Engineer: How does a small helical binder cover exposed aromatic rings while satisfying the polar groups between them? That is the problem at this site on a DinB-like domain-containing protein from Anaerolineae.

The target is: MATSKRAEDYIYRLAVDQRVIRRQLDGLQESDLFLQPQPRGNCANWVLGHIVQSRQDILRSLGLDVFWTEEEEAIYKFGSEPITSQDCPHLPLERLLNDMVRSEEMIVTRLQSITDDELDVLDDEETSLGKTINFQIWHEGYHTGQFEVLRQLSGVNDKVI

The starting 74-residue minibinder is: MSEEEEIRKQNLRFAMAFAVRQQFLGSKGEEITREDLVEMIEFLFEEDGYDLDEELLEEFVEFLENLLEEAKEQ

This is the structural model for those sequences.
């Protein structure tokens, strides 16, 4: 059990996201990950990469070392170049899934010991650490939700969630 | 609104609802204000490159506020 109820909530939501992502990607081919929703939108490779890149930002917020290089983050960060095909710079699915698991382990380990007092610490803009983390996890939840549409593009019409 | 814009709006509503629903399934350790919802919506629209006017923003805020309120009553 985590020391903070807020941290317990963050841990739960990360676990749900990870379960949903695995189920949504199960059975897809690598090439399916580059299909884009019409009329416009990011492909599954980018969305997963953006989740893992955003988890580097969560690691930073928690005072932990990030493990992606600047080059890897540049592929997937806010404002990055669109990934429109497998020919665009990207990381393969196996890397993205492994790094998702690694980031979760690091984040959860820290969150299990974080206190409410630590979450209440304000940054230079008067935003608490807890509000920052909550926003970051809400942002991940949004992108996790996008996989429903992305899976359907591949012609797999099963119910996952 | 065109059919394409309606589809985009439905996809956005689904993804945002998924994120909000996850918060309800958790411990709800933190209050979410209307201002928080505005910031979240503005960020996501900017990130995904969608135009956002005042009417559309209000529509999404009310949509998410209703979801949050329904969860509190459960």
């Amino acid at each position: 059990m985590a020391t903070s109820k807020r941290a317990e909530d963050y841990i739960y939501r990360l676990a749900v996201d990870q379960r949903v992502i695995r189920r949504q990607l199960d059975g897809l081919q690598e090439s399916d990950l580059f299909l884009q929703p019409q009329p416009r939108g990011n492909c599954a490779n980018w969305v997963l990469g953006h989740i893992v890149q955003s988890r580097q930002d969560i690691l930073r917020s928690l005072g932990l070392d990030v493990f992606w290089t600047e080059e890897e983050e540049a592929i997937y960060k806010f404002g990055s170049e669109p990934i429109t095909s497998q020919d665009c710079p990207h990381l393969p699915l196996e890397r993205l899934l492994n790094d998702m698991v690694r980031s979760e382990e690091m984040i959860v380990t820290r969150l299990q010991s974080i206190t409410d007092d630590e979450l209440d610490v304000l940054d230079d803009e008067e935003t608490s650490l807890g509000k920052t983390i909550n926003f970051q996890i809400w942002h991940e939840g949004y992108h996790t939700g996008q996989f429903e549409v992305l899976r359907q593009l591949s012609g797999v019409n099963d119910k996952v969630i | 609104m065109s059919e394409e814009e309606e589809i985009r709006k439905q996809n956005l509503r689904f993804a945002m609802a998924f994120a909000v629903r996850q918060q309800f399934l958790g411990s709800k350790g933190e209050e979410i204000t209307r201002e928080d919802l505005v910031e979240m919506i503005e960020f996501l629209f900017e990130e995904d490159g969608y135009d956002l006017d005042e009417e559309l923003l209000e529509e999404f805020v009310e949509f998410l506020e209703n979801l949050l309120e329904e969860a509190k009553e459960q």

Analyst: The site is mostly helical, bordered by loops, and the binder meets it with two helices. Nothing is measured in a lab; structures and outcomes alike are a model's predictions.

Engineer: Binder Phe43, in the second helix, rests against target Phe78, Phe135 and His139. What about valine in place of Phe43?

Analyst: The mutant scores level with the start, which remains the working design. Valine hardly reaches those rings, so this aromatic packing seems dispensable.

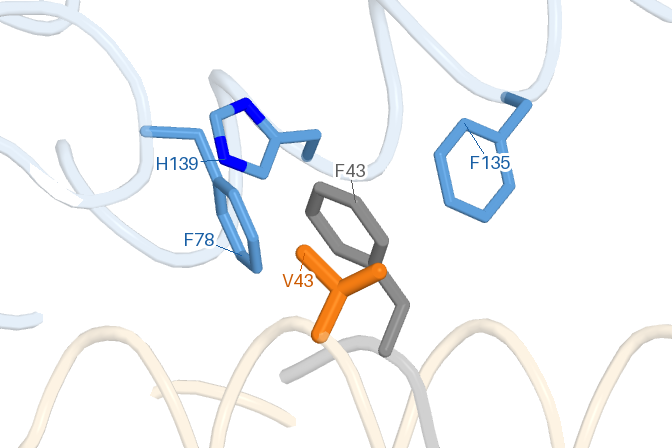
Valine in place of Phe43 near target Phe78, Phe135 and His139, with the old side chain gray, the new orange and target residues blue. Only one of the repeated predictions is pictured each time, with dashes for its possible hydrogen bonds; a bond that most other predictions lack is treated as absent in the text.

Engineer: In the first helix, Ile7 grazes target Gln38 and Ala15 packs against target Tyr142. Glutamine in place of Ile7, with lysine in place of Ala15?

Analyst: That pair scores far below the working design. Gln7 finds no lasting partner. Lys15 hydrogen-bonds to Tyr142 and presses on target Gln146, which loses its bond to binder Asp48. Crowding is plausible, but the mutations aren't separated.

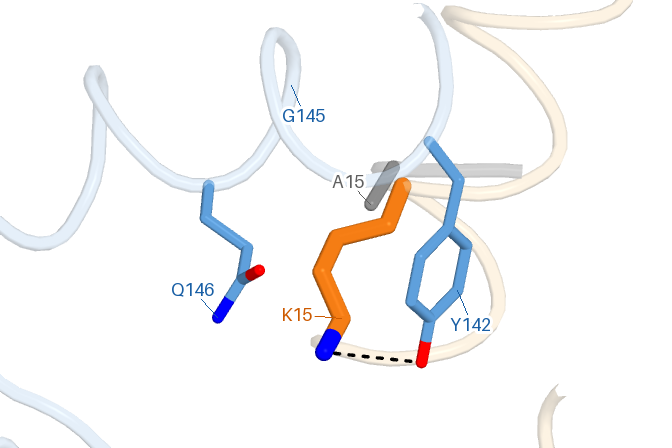
Lysine in place of Ala15, with target Tyr142, Gly145 and Gln146.

Engineer: Neighboring Met16 also lies against target Tyr142. And serine in place of Met16?

Analyst: It scores below the working design. Serine only brushes the ring, probably leaving bare a surface that methionine covered.

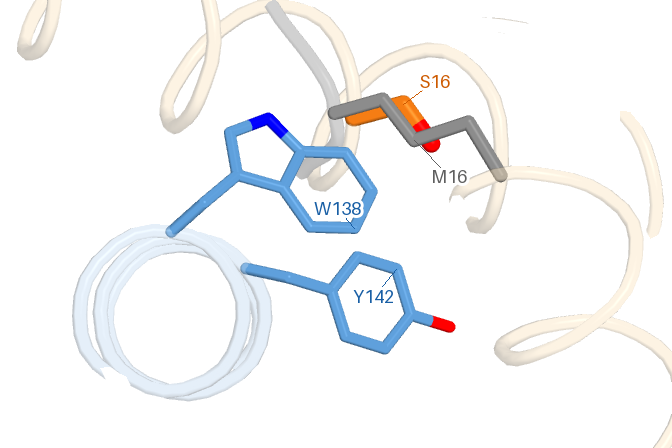
Serine in place of Met16, with target Trp138 and Tyr142.

Engineer: Asp48, ending the second helix, hydrogen-bonds to target Tyr142 and Gln146. What does glutamate in place of Asp48 do?

Analyst: It scores above the start and becomes the working design. The partners are unchanged, so contacts don't explain the gain; perhaps the extra methylene lets the carboxylate reach them more comfortably.

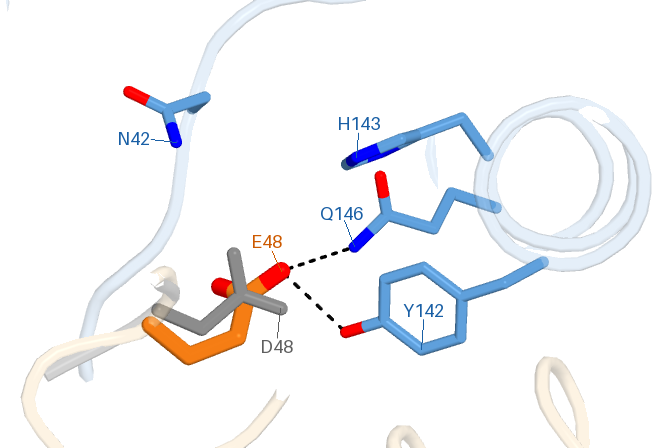
Glutamate in place of Asp48, with target Asn42, Tyr142, His143 and Gln146.

Engineer: Glu48 now holds those bonds. Asparagine in place of Glu48?

Analyst: The mutant falls far below the working design. Asparagine keeps the Tyr142 bond and adds a backbone bond with target Arg40, but loses Gln146. Since similarly sized aspartate held both, the carboxylate likely matters.

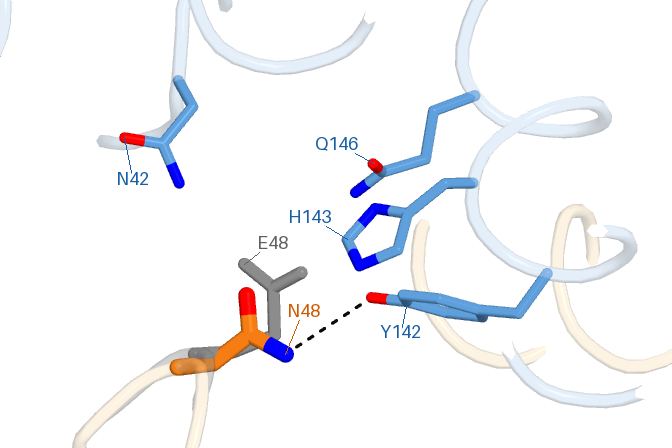
Asparagine in place of Glu48, with target Asn42, Tyr142, His143 and Gln146.

Engineer: Glu39, in the second helix, skims target Phe135. How about phenylalanine in place of Glu39?

Analyst: The two designs score about even, so glutamate stays. The new ring does pack on Phe135, but extra contact there apparently adds little.

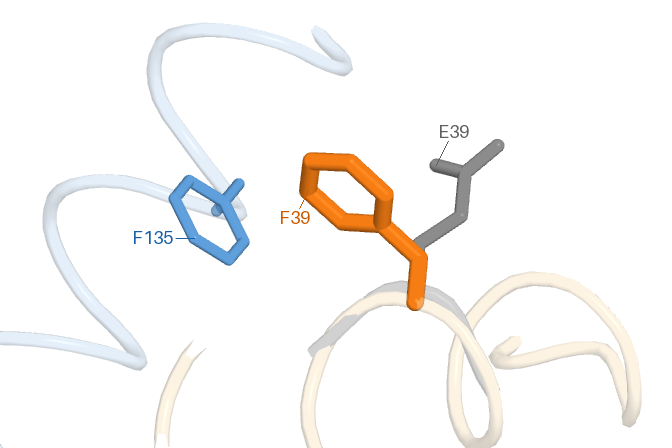
Phenylalanine in place of Glu39, with target Phe135.

Engineer: Back to Ala15, against target Tyr142. What happens with valine in place of Ala15?

Analyst: It lands far below the working design. Valine touches target Gly145 and Gln146 as well as Tyr142. The helices probably sit too close for a branched side chain, which fits the lysine mutant too.

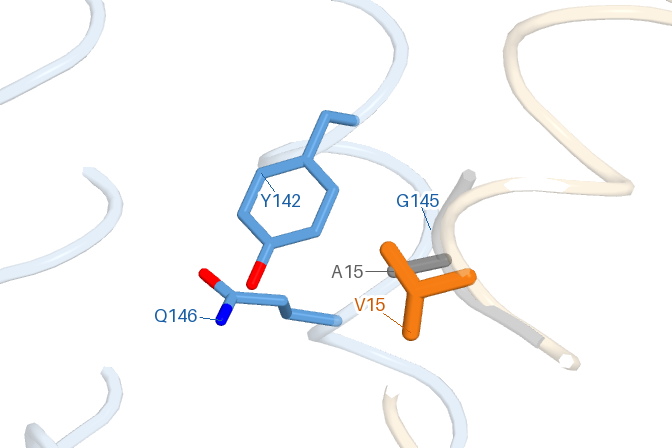
Valine in place of Ala15, with target Tyr142, Gly145 and Gln146.

Engineer: And leucine in place of Ile7, which just grazes target Gln38?

Analyst: That scores on a par with the working design and isn't kept. Leucine makes the same glancing contact, suggesting a peripheral position.

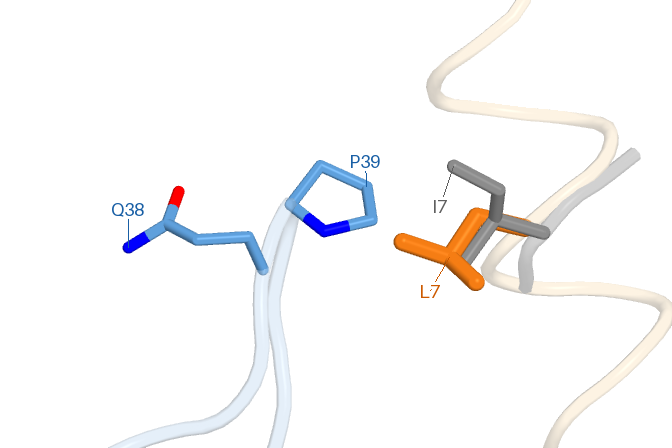
Leucine in place of Ile7, with target Gln38 and Pro39.

Engineer: Glu30, in the binder's connecting loop, touches target Arg6 and bonds to the backbone of target Lys131. Histidine in place of Glu30?

Analyst: It scores much the same, and Glu30 stays. Histidine lies against target Arg6, Asp9 and Tyr10, hydrogen-bonding to Asp9, so one polar arrangement seems to substitute for another.

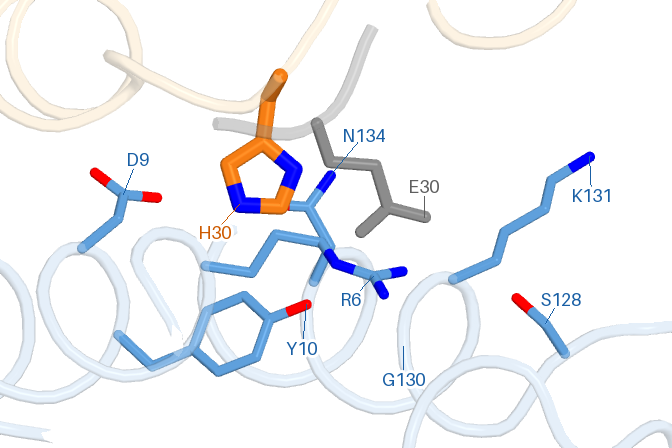
Histidine in place of Glu30, with target Arg6, Asp9, Tyr10 and Lys131.

Engineer: Met40, in the binder's second helix, packs on target Phe135 and Trp138. What of glutamine in place of Met40?

Analyst: This mutant scores above the working design and replaces it. Glutamine gives up Phe135 but both packs against Trp138 and hydrogen-bonds to it. An amide may suit an indole, which offers a flat face and an NH.

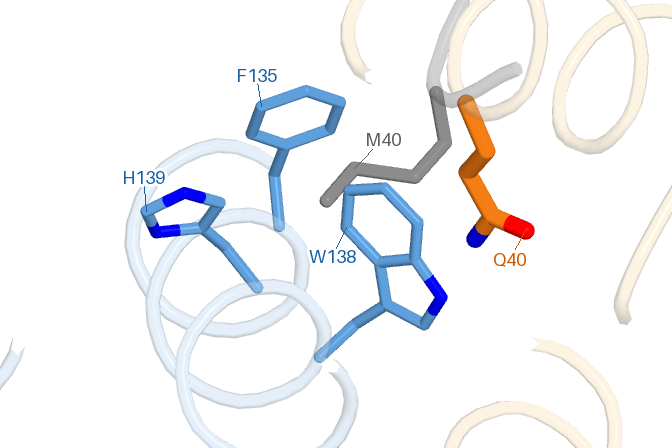
Glutamine in place of Met40, with target Phe135, Trp138 and His139.

Engineer: Loop residue Ser27 lightly touches target Asp9 and Asn134, while Glu48 bonds to target Tyr142 and Gln146. Asparagine in place of Ser27, plus proline in place of Glu48?

Analyst: Together they score far below the working design. Asn27 remains marginal, and Pro48 merely brushes target Phe78. Proline loses both bonds and may distort the helix end, making it the likelier cause, though it isn't isolated.

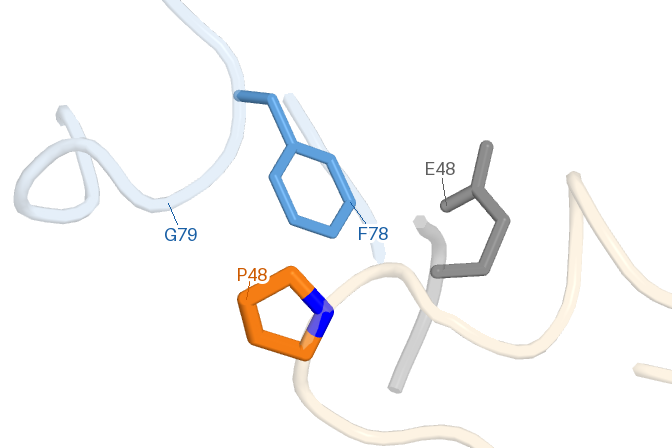
Proline in place of Glu48, the old binder laid onto the new pose, with target Phe78 and Gly79.

Engineer: Binder Gln40 packs on and bonds to target Trp138. Glutamate in place of Gln40?

Analyst: The result is below the working design. Both interactions persist, so that hydrogen bond alone cannot explain glutamine's advantage. A charge beside aromatic rings may cost too much to strip of water.

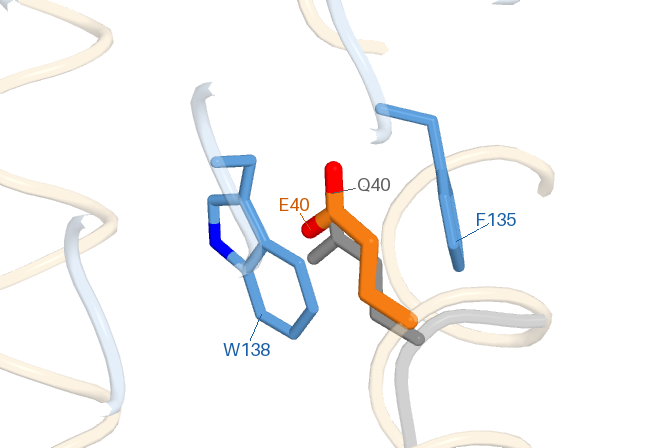
Glutamate in place of Gln40, with target Phe135 and Trp138.

Engineer: First-helix Gln23 packs on target Arg13 and Trp138. Second-helix Glu47 hydrogen-bonds to target His50, His139 and His143. What about methionine in place of Gln23 and histidine in place of Glu47?

Analyst: This combination scores far below the working design. Met23 keeps the same neighbors, while His47 bonds only to His143. A carboxylate probably fits the histidine cluster better than another imidazole, though either mutation could contribute.

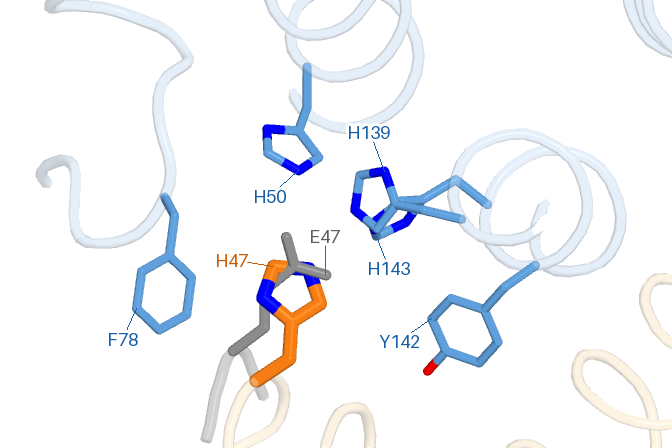
Histidine in place of Glu47, with target His50, Phe78, His139 and His143.

Engineer: In the first helix, Asn11 touches target Val149 and Leu12 touches target Tyr142. Arginine in place of Asn11, with isoleucine in place of Leu12?

Analyst: The pair scores above the working design, and both are carried forward. Arg11 keeps Val149, reaches target Pro37 and bonds to the backbone of target Gln38; Ile12 scarcely meets Tyr142. Arginine's reach into that loop may help, but the credit can't be divided.

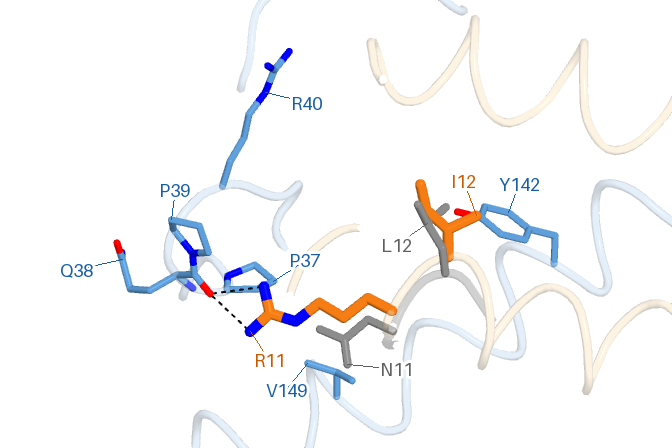
Arginine in place of Asn11 and isoleucine in place of Leu12, with target Pro37, Gln38, Tyr142 and Val149.

Engineer: Gly26, ending the first helix, has faint contact with target Asp9 and Arg13. Arginine in place of Gly26?

Analyst: It comes in below the working design. Arginine packs on and bonds to target Tyr12, but binder Ser27 loses its bond to Arg13. The turn may need glycine's flexibility.

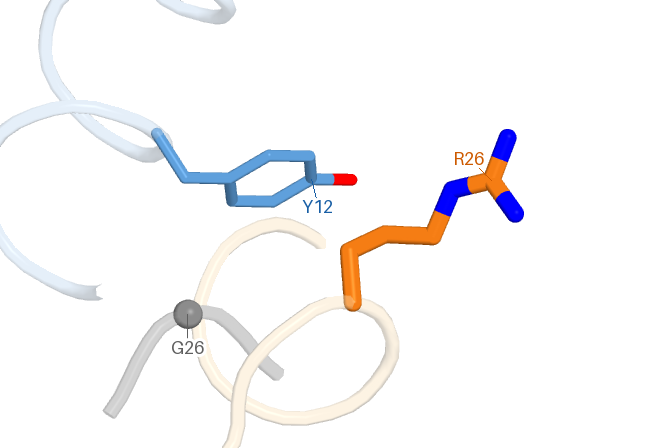
Arginine in place of Gly26, the old binder laid onto the new pose, with target Tyr12.

Engineer: And glutamate in place of Ser27, the loop residue bonded to target Arg13?

Analyst: That mutant scores below the working design. Glutamate makes no stable target contact, despite the opposite charge on Arg13, and binder Gln23 leaves target Trp138. Serine's short hydroxyl probably fits this turn better.

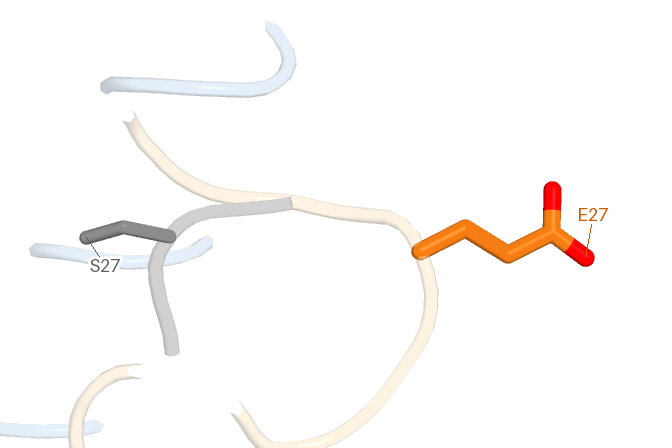
Glutamate in place of Ser27, the old binder laid onto the new pose, with no target residue close enough to draw.

Engineer: Which design is best overall?

Analyst: The one carrying Arg11, Ile12, Gln40 and Glu48. It scores far above the start, with a confidently predicted interface.

Its sequence is: MSEEEEIRKQRIRFAMAFAVRQQFLGSKGEEITREDLVEQIEFLFEEEGYDLDEELLEEFVEFLENLLEEAKEQ

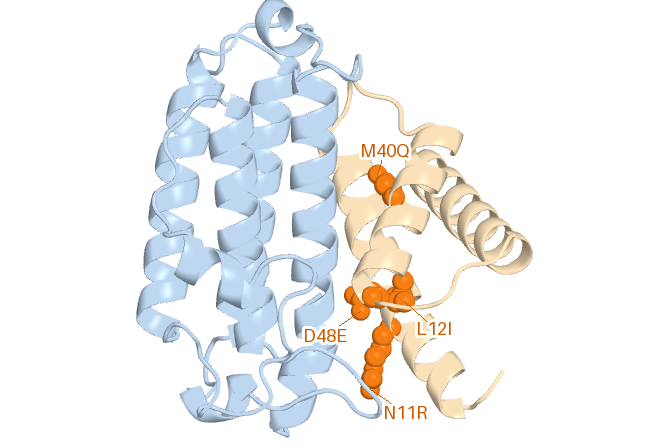
The final complex, target pale blue and binder pale orange, with side chains that differ from the start as orange spheres.

Engineer: What does this target want from a binder?

Analyst: The predictions favor close packing around target Tyr142: a small Ala15, a long hydrophobic Met16, and the carboxylate of Glu48 bridging Tyr142 and Gln146. Binder Phe18, Ala19 and Leu44 also cover that helix, though they were never varied. Target Trp138 prefers neutral glutamine at binder position 40, even though the final model shows packing without a steady hydrogen bond. On evidence from paired mutations, Glu47 suits the target's histidines and Arg11 its loop around Gln38. Binder positions 7, 30, 39 and 43 tolerate the changes tried. The predictions argue against bulk at 15, a small polar residue at 16, negative charge at 40, losing the carboxylates at 47 or 48, and long charged side chains in place of Gly26 or Ser27.